# Tuning an antibody Fv against dihydrofolate reductase type 2

The target is dihydrofolate reductase type 2 from *Escherichia coli*.

Target sequence: MDQHNNGVSTLVAGQFALPSHATFGLGDRVRKKSGAAWQGQVVGWYCTKLTPEGYAVESESHPGSVQIYPVAALERVA

Starting Fv, numbered sequentially along each chain: VH: EVQLVESGGGLVQPGRSLRLSCTASGFTFSDYDMDWVRQAPGKGLEWVAEIDKKSIEYHTEYAESVKGRFTISRDDSKSIVYLQMNSLRTEDTALYYCTRGKSDTSGRYVSFWFDVWGKGTTVTVSS VL: DIQMTQSPSSVSASVGDRVTITCRASQSIGNNLNWYQQKPGKAPKLLIYKASTLQSGVPSRFSGSGSGTDFTLTISSLQPEDFASYFCQQNYNISVTFGGGTKVEME

Modelled complex:
């Protein structure tokens, strides 16, 4: 039984992943809050020093096209 | 009065760099997305880049034609948006407008339009 | 990317004429379509946003209609100050796209 985890593996002195505290889950429908539009499903997440909580979003209008956004740029869509 | 004033345009050779500035006044600058739109002589409008407002952490977007060469940034304390243009090409010759973006989230999709435009600053890339 | 096809590329008209300009998107964009006017030597000016909402200060002779892929800007009775170029713009995709423009010129 395989479980796909797009989270960051634990790093020595630099742990950034808090998957249990994620704002969005896989498959959640989200959109960019303002500006040039992007809307679709969460297909992954990421963590960097400058972006402690980020998400990969696959476009609902262009399947296979994926963009990454910090959590602050996204909001849930019904 | 809401105003956007661009500066920094000029004549440069291909491969060189320029930095454009846009000074904003008359509104709370940190609450707005800001964009650059260009217009080649006798041509239509082409969106270039966007930097989002403070509340969404200044996320940036670029047109494919400029990605990797241009960098948009902003200084909210001075109410200035910048466009750093590197590796300039003759195709980058245009009048560059600074724009203020507005969004509406009440619909199924976010709507976005440019409600304020500056007068533009001319960039000419020529041998 | 979403292509915006604007037609006609130019139109000759007289004061008082009804002028209709169209934009077609290569895929559905809902009502995420805006219209701008540009007079010679001037910056663009927003006329209509969200397909049909008139920007404050824009005369009521301007109207916008359409949704999905086909959009129309109508000037019900052309005035001398309306000789200009008109551009549509979409924001459904990550990149912003403008139509090629329509020049409205004096017959």
């Amino acid at each position: 039984m395989d479980q796909h985890n797009n989270g960051v593996s634990t790093l020595v002195a630099g742990q950034f992943a808090l998957p249990s505290h994620a704002t969005f889950g896989l498959g959640d429908r989200v959109r960019k809050k303002s500006g040039a539009a992007w809307q679709g499903q969460v297909v992954g997440w990421y963590c960097t020093k400058l972006t402690p909580e980020g998400y990969a979003v696959e476009s609902e209008s262009h399947p296979g096209s994926v963009q990454i956004y910090p959590v602050a740029a996204l909001e849930r869509v019904a | 009065e809401v105003q956007l004033v661009e500066s920094g345009g000029g004549l440069v050779q291909p491969g060189r760099s320029l930095r454009l500035s846009c000074t904003a006044s008359g509104f709370t600058f940190s609450d707005y997305d800001m964009d650059w739109v260009r217009q080649a002589p006798g041509k239509g409008l082409e969106w270039v880049a966007e930097i989002d407002k403070k509340s969404i952490e200044y996320h940036t977007e670029y047109a494919e034609s400029v990605k990797g060469r241009f960098t948009i940034s902003r200084d909210d304390s001075k109410s200035i948006v910048y466009l750093q243009m590197n590796s300039l090409r003759t195709e980058d010759t245009a009048l560059y407008y600074c724009t203020r973006g507005k969004s509406d989230t009440s619909g199924r999709y976010v709507s976005f339009w440019f409600d304020v435009w500056g007068k533009g600053t001319t960039v000419t890339v020529s041998s | 990317d979403i292509q915006m096809t604007q037609s006609p590329s130019s139109v000759s008209a007289s004061v008082g004429d009804r002028v209709t300009i169209t934009c077609r998107a290569s895929q559905s964009i809902g009502n995420n379509l805006n219209w701008y006017q540009q007079k010679p030597g001037k910056a663009p000016k927003l006329l209509i946003y969200k397909a049909s909402t008139l920007q404050s200060g824009v005369p009521s002779r301007f109207s916008g209609s359409g949704s999905g892929t086909d959009f129309t800007l109508t000037i019900s009775s052309l005035q001398p100050e309306d000789f200009a170029s008109y551009f549509c713009q979409q924001n459904y995709n990550i990149s912003v796209t403008f139509g090629g423009g329509t020049k409205v010129e004096m017959e």

Every structure and binding outcome here is computed, not measured.

## Heavy-chain D33T/D52W

This variant will presumably bind far more weakly than the starting design. Heavy-chain D33 hydrogen-bonds to target S34 and the G35 backbone, while heavy-chain D52 forms a salt bridge with target K32. The replacements remove both charges and add bulk, plausibly spoiling that fit, though the complex cannot be modelled reliably.

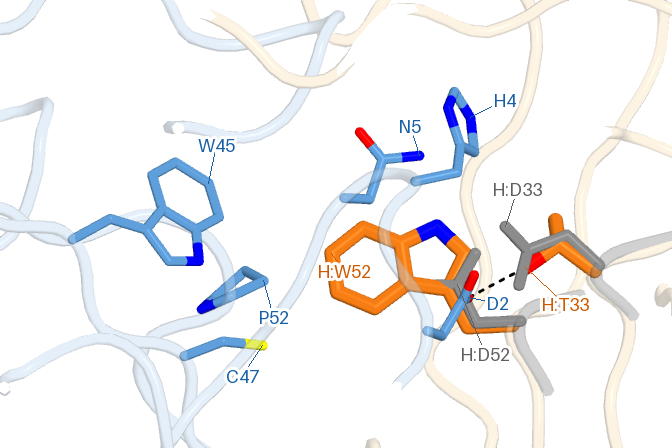
Heavy-chain D33T/D52W near target H4, W45 and C47, with the old binder overlaid on the new pose (old side chains gray, new orange, target blue). Here and below, any dashes link polar atoms that lie close in one sampled model; the text counts only contacts that most of the models share.

## Heavy-chain V110Q and light-chain N91Y

With these changes, the binder is expected to fall far behind the starting design. Heavy-chain V110 rests against target R31 and K33, and light-chain N91 hydrogen-bonds to the target backbone at G35 and A37. Tyrosine may be too large for that job, but no dependable pose emerges to confirm it.

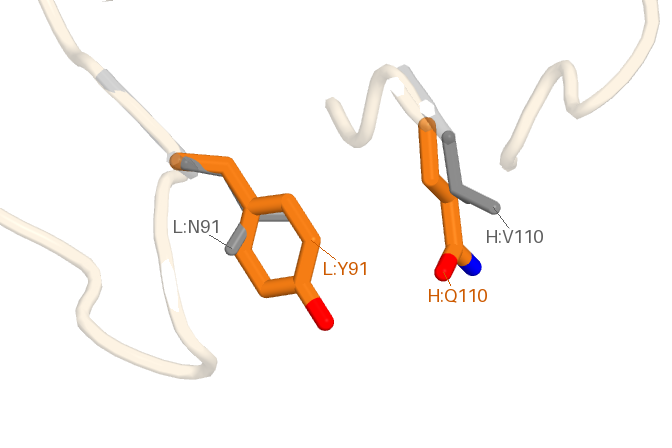
Heavy-chain V110Q and light-chain N91Y, old binder overlaid, with no target residue close enough to draw.

## Light-chain N93K/I94W

These changes make predicted binding worse. Light-chain N93 only grazes target A37 and W38, while light-chain I94 leans on that tryptophan. Larger side chains might crowd this spot, although the new arrangement is uncertain. The starting design stays.

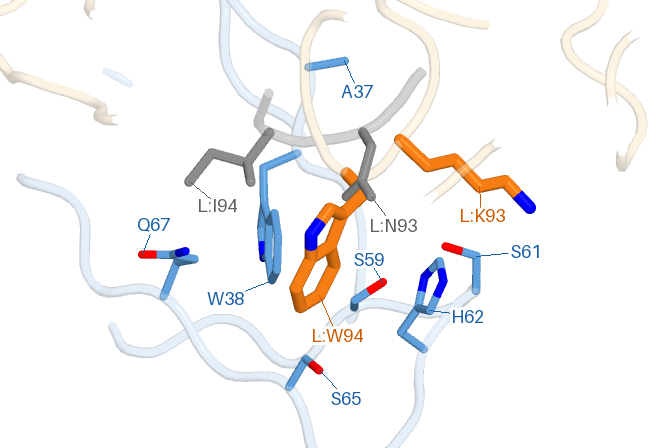
Light-chain N93K/I94W near target W38, S61 and H62.

## Heavy-chain I56E/V110Q

Predicted affinity rises sharply, making this the best design so far. Heavy-chain E56 keeps isoleucine's contacts with target A72 and A73 and adds a hydrogen bond to S34. Heavy-chain Q110 lies along target K33, S34 and A37 and hydrogen-bonds to the G35 backbone.

Polar tips probably suit this loop because they offer bonds that hydrocarbon side chains cannot, though neither change can be credited alone. Both carry forward.

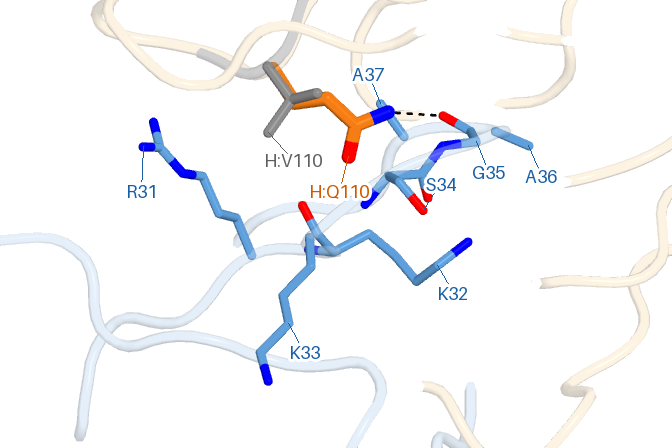
Heavy-chain V110Q beside target R31 through A37.

## Light-chain Q27Y/N93D

The predicted binding outlook is neutral, so neither change is kept. Light-chain Y27 settles against target S61, which glutamine only brushes. Light-chain D93 retains hydrogen bonds to target S59 and S61, trading Q39 for W38 and H62. Meanwhile, heavy-chain E50 loses its salt bridge to target K32, perhaps offsetting any gain.

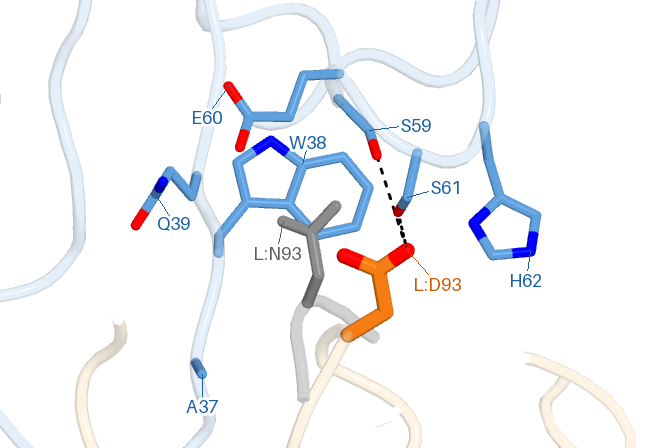
Light-chain N93D among target W38, S59, S61 and H62.

## Light-chain N93D/I94S

This variant is expected to bind slightly more strongly than the best design so far, and replaces it. Light-chain D93 again hydrogen-bonds to target S59, S61 and H62. Both new residues touch target W38 and form backbone-to-backbone hydrogen bonds with A37. Swapping a now loosely engaged isoleucine for small serine may let the backbones approach.

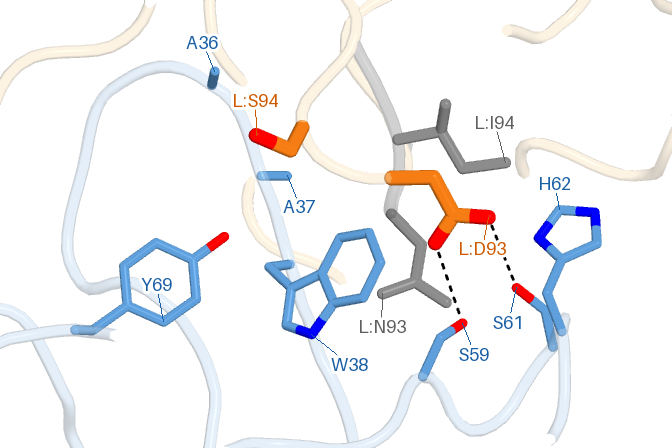
Light-chain N93D/I94S with target A37, W38 and H62.

## Heavy-chain E56A/F112D

Carrying this pair, the binder is predicted to trail the best design so far badly. Alanine cannot reproduce the hydrogen bond from heavy-chain E56 to target S34, and aspartate puts a charge where heavy-chain F112 covers target G35. Either could hurt, but there is no trustworthy pose to consult.

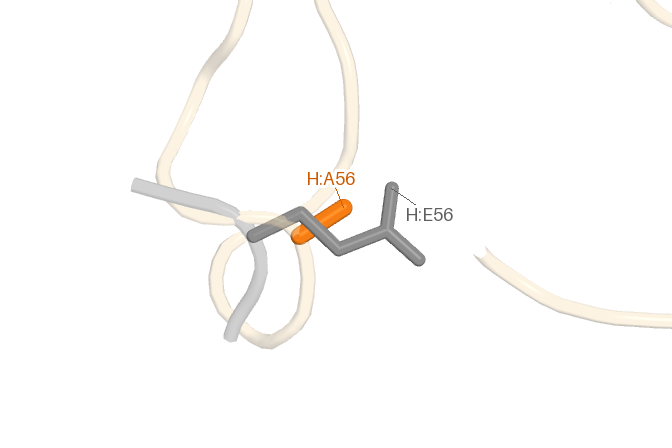
Heavy-chain E56A, old binder overlaid, with no target residue within drawing range.

## Heavy-chain R108D and light-chain Q27Y

These changes make little difference to modelled binding and are dropped. Heavy-chain 108 keeps its backbone hydrogen bond to target R31 but loses that to Q39. Light-chain 27 exchanges a hydrogen bond with target H62 for contact with S61. Neither original side chain appears essential.

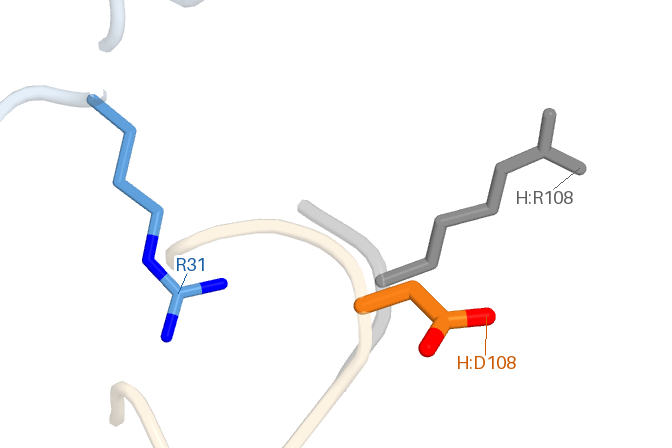
Heavy-chain R108D beside target R31.

## Heavy-chain E56Q/H59M

Computed affinity goes down. Heavy-chain M59 preserves histidine's contacts with target Y69 and P70, but heavy-chain Q56 lets go of target K33, S34 and A72, retaining only A73. Glutamate's charge may help position it near the target's lysines, although this pair does not isolate that effect.

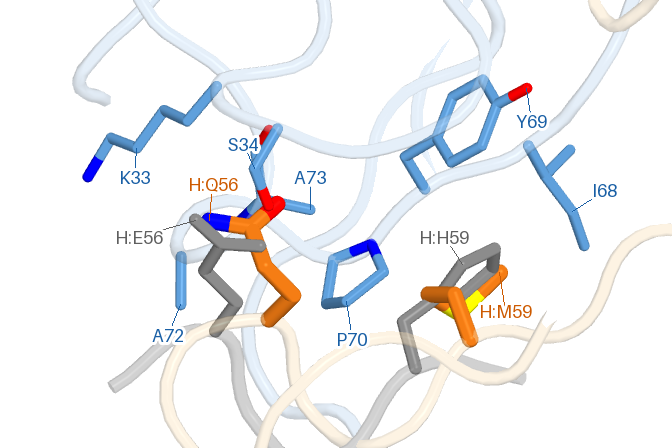
Heavy-chain E56Q/H59M with target S34, Y69, P70 and A73.

## Heavy-chain E57D/R108D

The outlook for predicted binding is positive, and both changes join the best design so far. Heavy-chain D57 touches target P70 and A72 just as glutamate does. Heavy-chain D108 keeps the backbone bond to target Q39 and loses that to R31.

These contacts do not explain the gain. Less repulsion near target R29 and R31 is conceivable, but heavy-chain R108D brings no benefit in its earlier pairing.

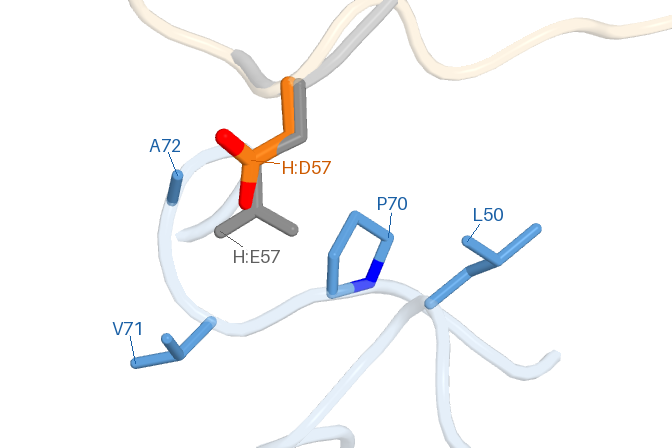
Heavy-chain E57D near target P70, V71 and A72.

## Heavy-chain E56I and light-chain D93P

This variant will presumably bind much more weakly than the best design so far. Isoleucine keeps glutamate's neighbours but cannot hydrogen-bond to target S34. Proline still meets target W38 but forfeits aspartate's bonds to S59, S61 and H62. Nonpolar contact seems a poor substitute for these polar links.

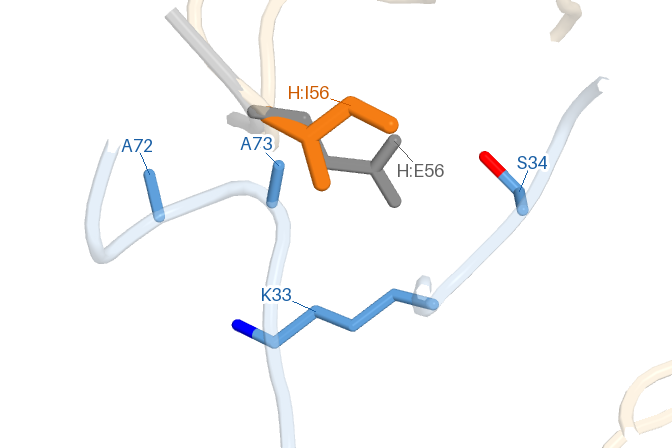
Heavy-chain E56I against target K33, S34, A72 and A73.

## Light-chain Q27H/S94V

With this pair, predicted binding tracks the best design so far, which stays. Light-chain H27 loses the hydrogen bond to target H62, and light-chain V94 gives up the target A37 bond and W38 contact. New interactions, including a salt bridge from heavy-chain E50 to target K32, may compensate.

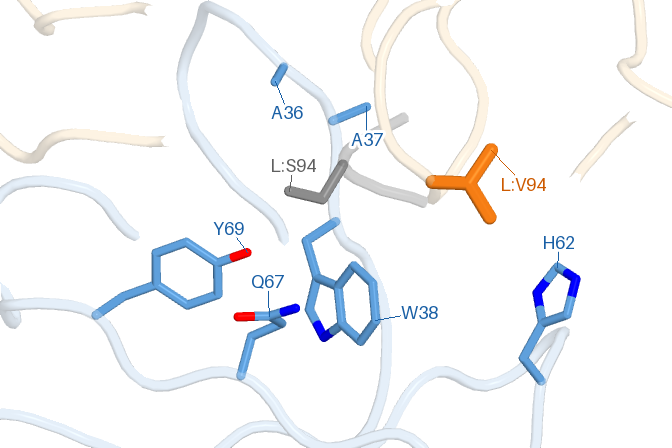
Light-chain S94V near target A37, W38 and H62.

## Heavy-chain H59Y/Y109K

These changes leave computed binding about the same and are not kept. Heavy-chain Y59 adds contact with target K32 and a hydrogen bond to the I68 backbone. Heavy-chain K109 trades target Q39 for a salt bridge with E60. Light-chain N91, however, loses its target A36 contact and A37 bond, possibly cancelling the gains.

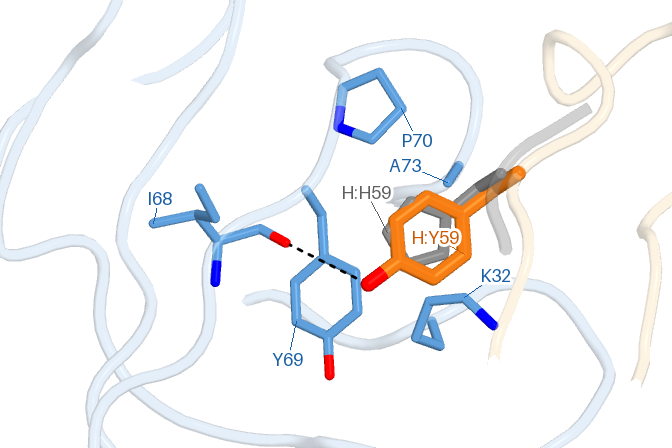
Heavy-chain H59Y with target K32, I68, Y69 and P70.

## Heavy-chain Q110T/F112L

Predicted affinity is flat, so the design is unchanged. Threonine covers less of the target loop than glutamine, but still touches S34 and hydrogen-bonds to the backbone, at K32 instead of G35. Leucine covers target G35 as phenylalanine does. Each replacement seems to preserve enough of the original chemistry.

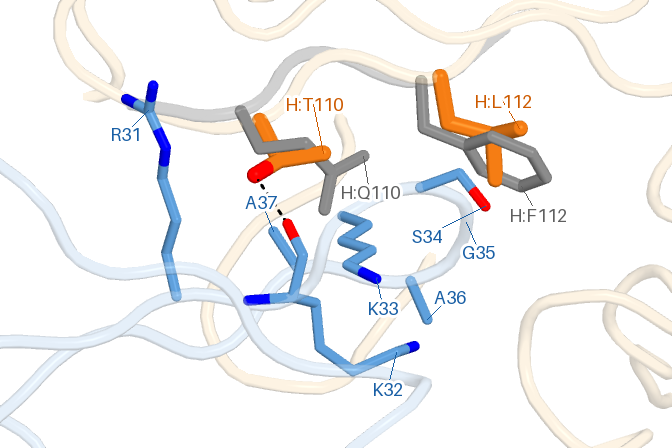
Heavy-chain Q110T/F112L along target R31 through A37.

## Heavy-chain G107D and light-chain D93V

The modelled binding outlook is negative. Heavy-chain 107 retains its backbone bond to target R31. Light-chain V93 shifts to target Q39, abandoning aspartate's hydrogen bonds to S59, S61 and H62. That lost network is the likelier cause, though replacing a flexible glycine could also cost something.

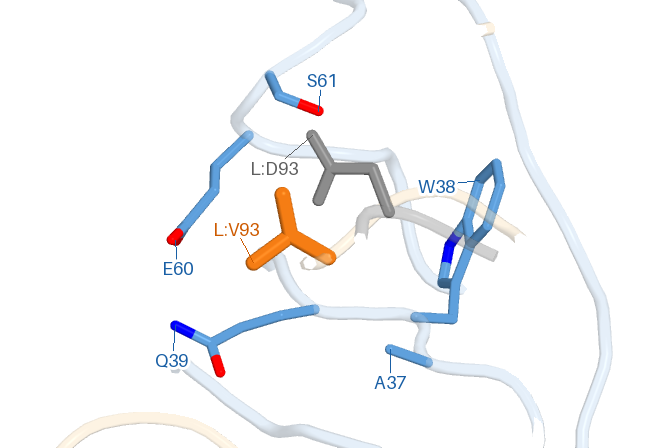
Light-chain D93V, old binder overlaid, near target W38, Q39 and S61.

## Heavy-chain Y109A and light-chain N91Y

This variant is expected to bind far more weakly than the best design so far. Alanine loses tyrosine's contact with target Q39. Light-chain Y91 manages a backbone bond to target A37, but lacks asparagine's hold on G35 and A36. Both variants containing light-chain N91Y fare very poorly, which implicates it without isolating it.

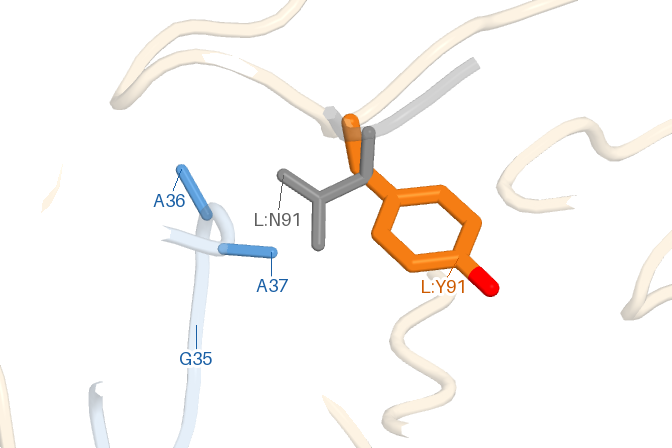
Light-chain N91Y beside target G35, A36 and A37.

## Heavy-chain D33I/Q110A

With these changes, predicted binding falls far short of the best design so far. Isoleucine loses aspartate's hydrogen bonds to target S34 and G35, while alanine hardly reaches the loop that glutamine grips. The salt bridge from heavy-chain D52 to target K32 also disappears, suggesting wider disruption.

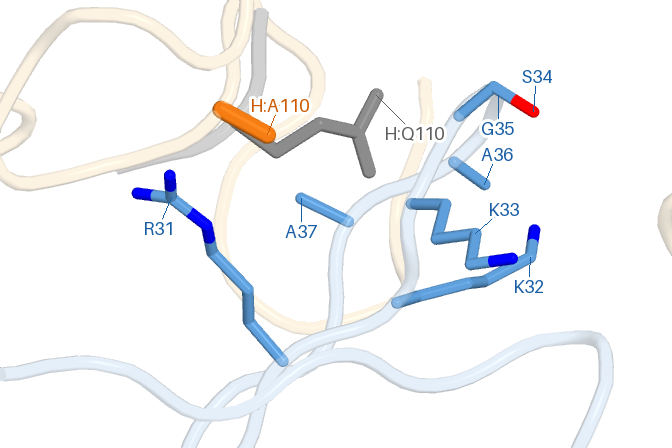
Heavy-chain Q110A facing target R31 through A37.

## The resulting design

The best design overall carries heavy-chain I56E/E57D/R108D/V110Q and light-chain N93D/I94S. It is predicted to bind far better than the starting design, with moderate confidence in the modelled interface.

Final sequence: VH: EVQLVESGGGLVQPGRSLRLSCTASGFTFSDYDMDWVRQAPGKGLEWVAEIDKKSEDYHTEYAESVKGRFTISRDDSKSIVYLQMNSLRTEDTALYYCTRGKSDTSGDYQSFWFDVWGKGTTVTVSS VL: DIQMTQSPSSVSASVGDRVTITCRASQSIGNNLNWYQQKPGKAPKLLIYKASTLQSGVPSRFSGSGSGTDFTLTISSLQPEDFASYFCQQNYDSSVTFGGGTKVEME

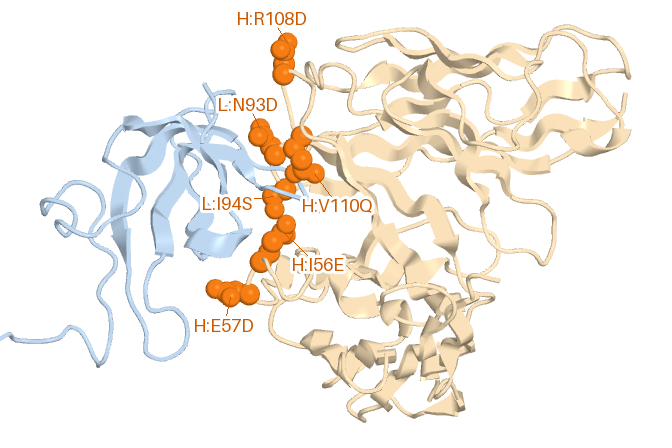
The final complex, with the target pale blue, the binder pale orange and changed side chains as orange spheres.

## What this target wants

The predictions favor polar side chains around target K32 through A37. Heavy-chain D33 and E56 hydrogen-bond to target S34, heavy-chain D52 pairs with target K32, and light-chain N91 engages the loop's backbone. Heavy-chain 110 suits glutamine or threonine, while heavy-chain 112 suits hydrophobic phenylalanine or leucine. At target S59, S61 and H62, they favor a small hydrogen-bonding partner such as light-chain D93.

Heavy-chain 59, 108 and 109 and light-chain 27 appear more forgiving, and light-chain 94 accommodates serine or valine. Because changes come in pairs, these preferences remain inferences. The predictions argue against nonpolar replacements at heavy-chain 33 and 56 or light-chain 93, charge at heavy-chain 112, and bulky aromatics at heavy-chain 52 or light-chain 91 and 94.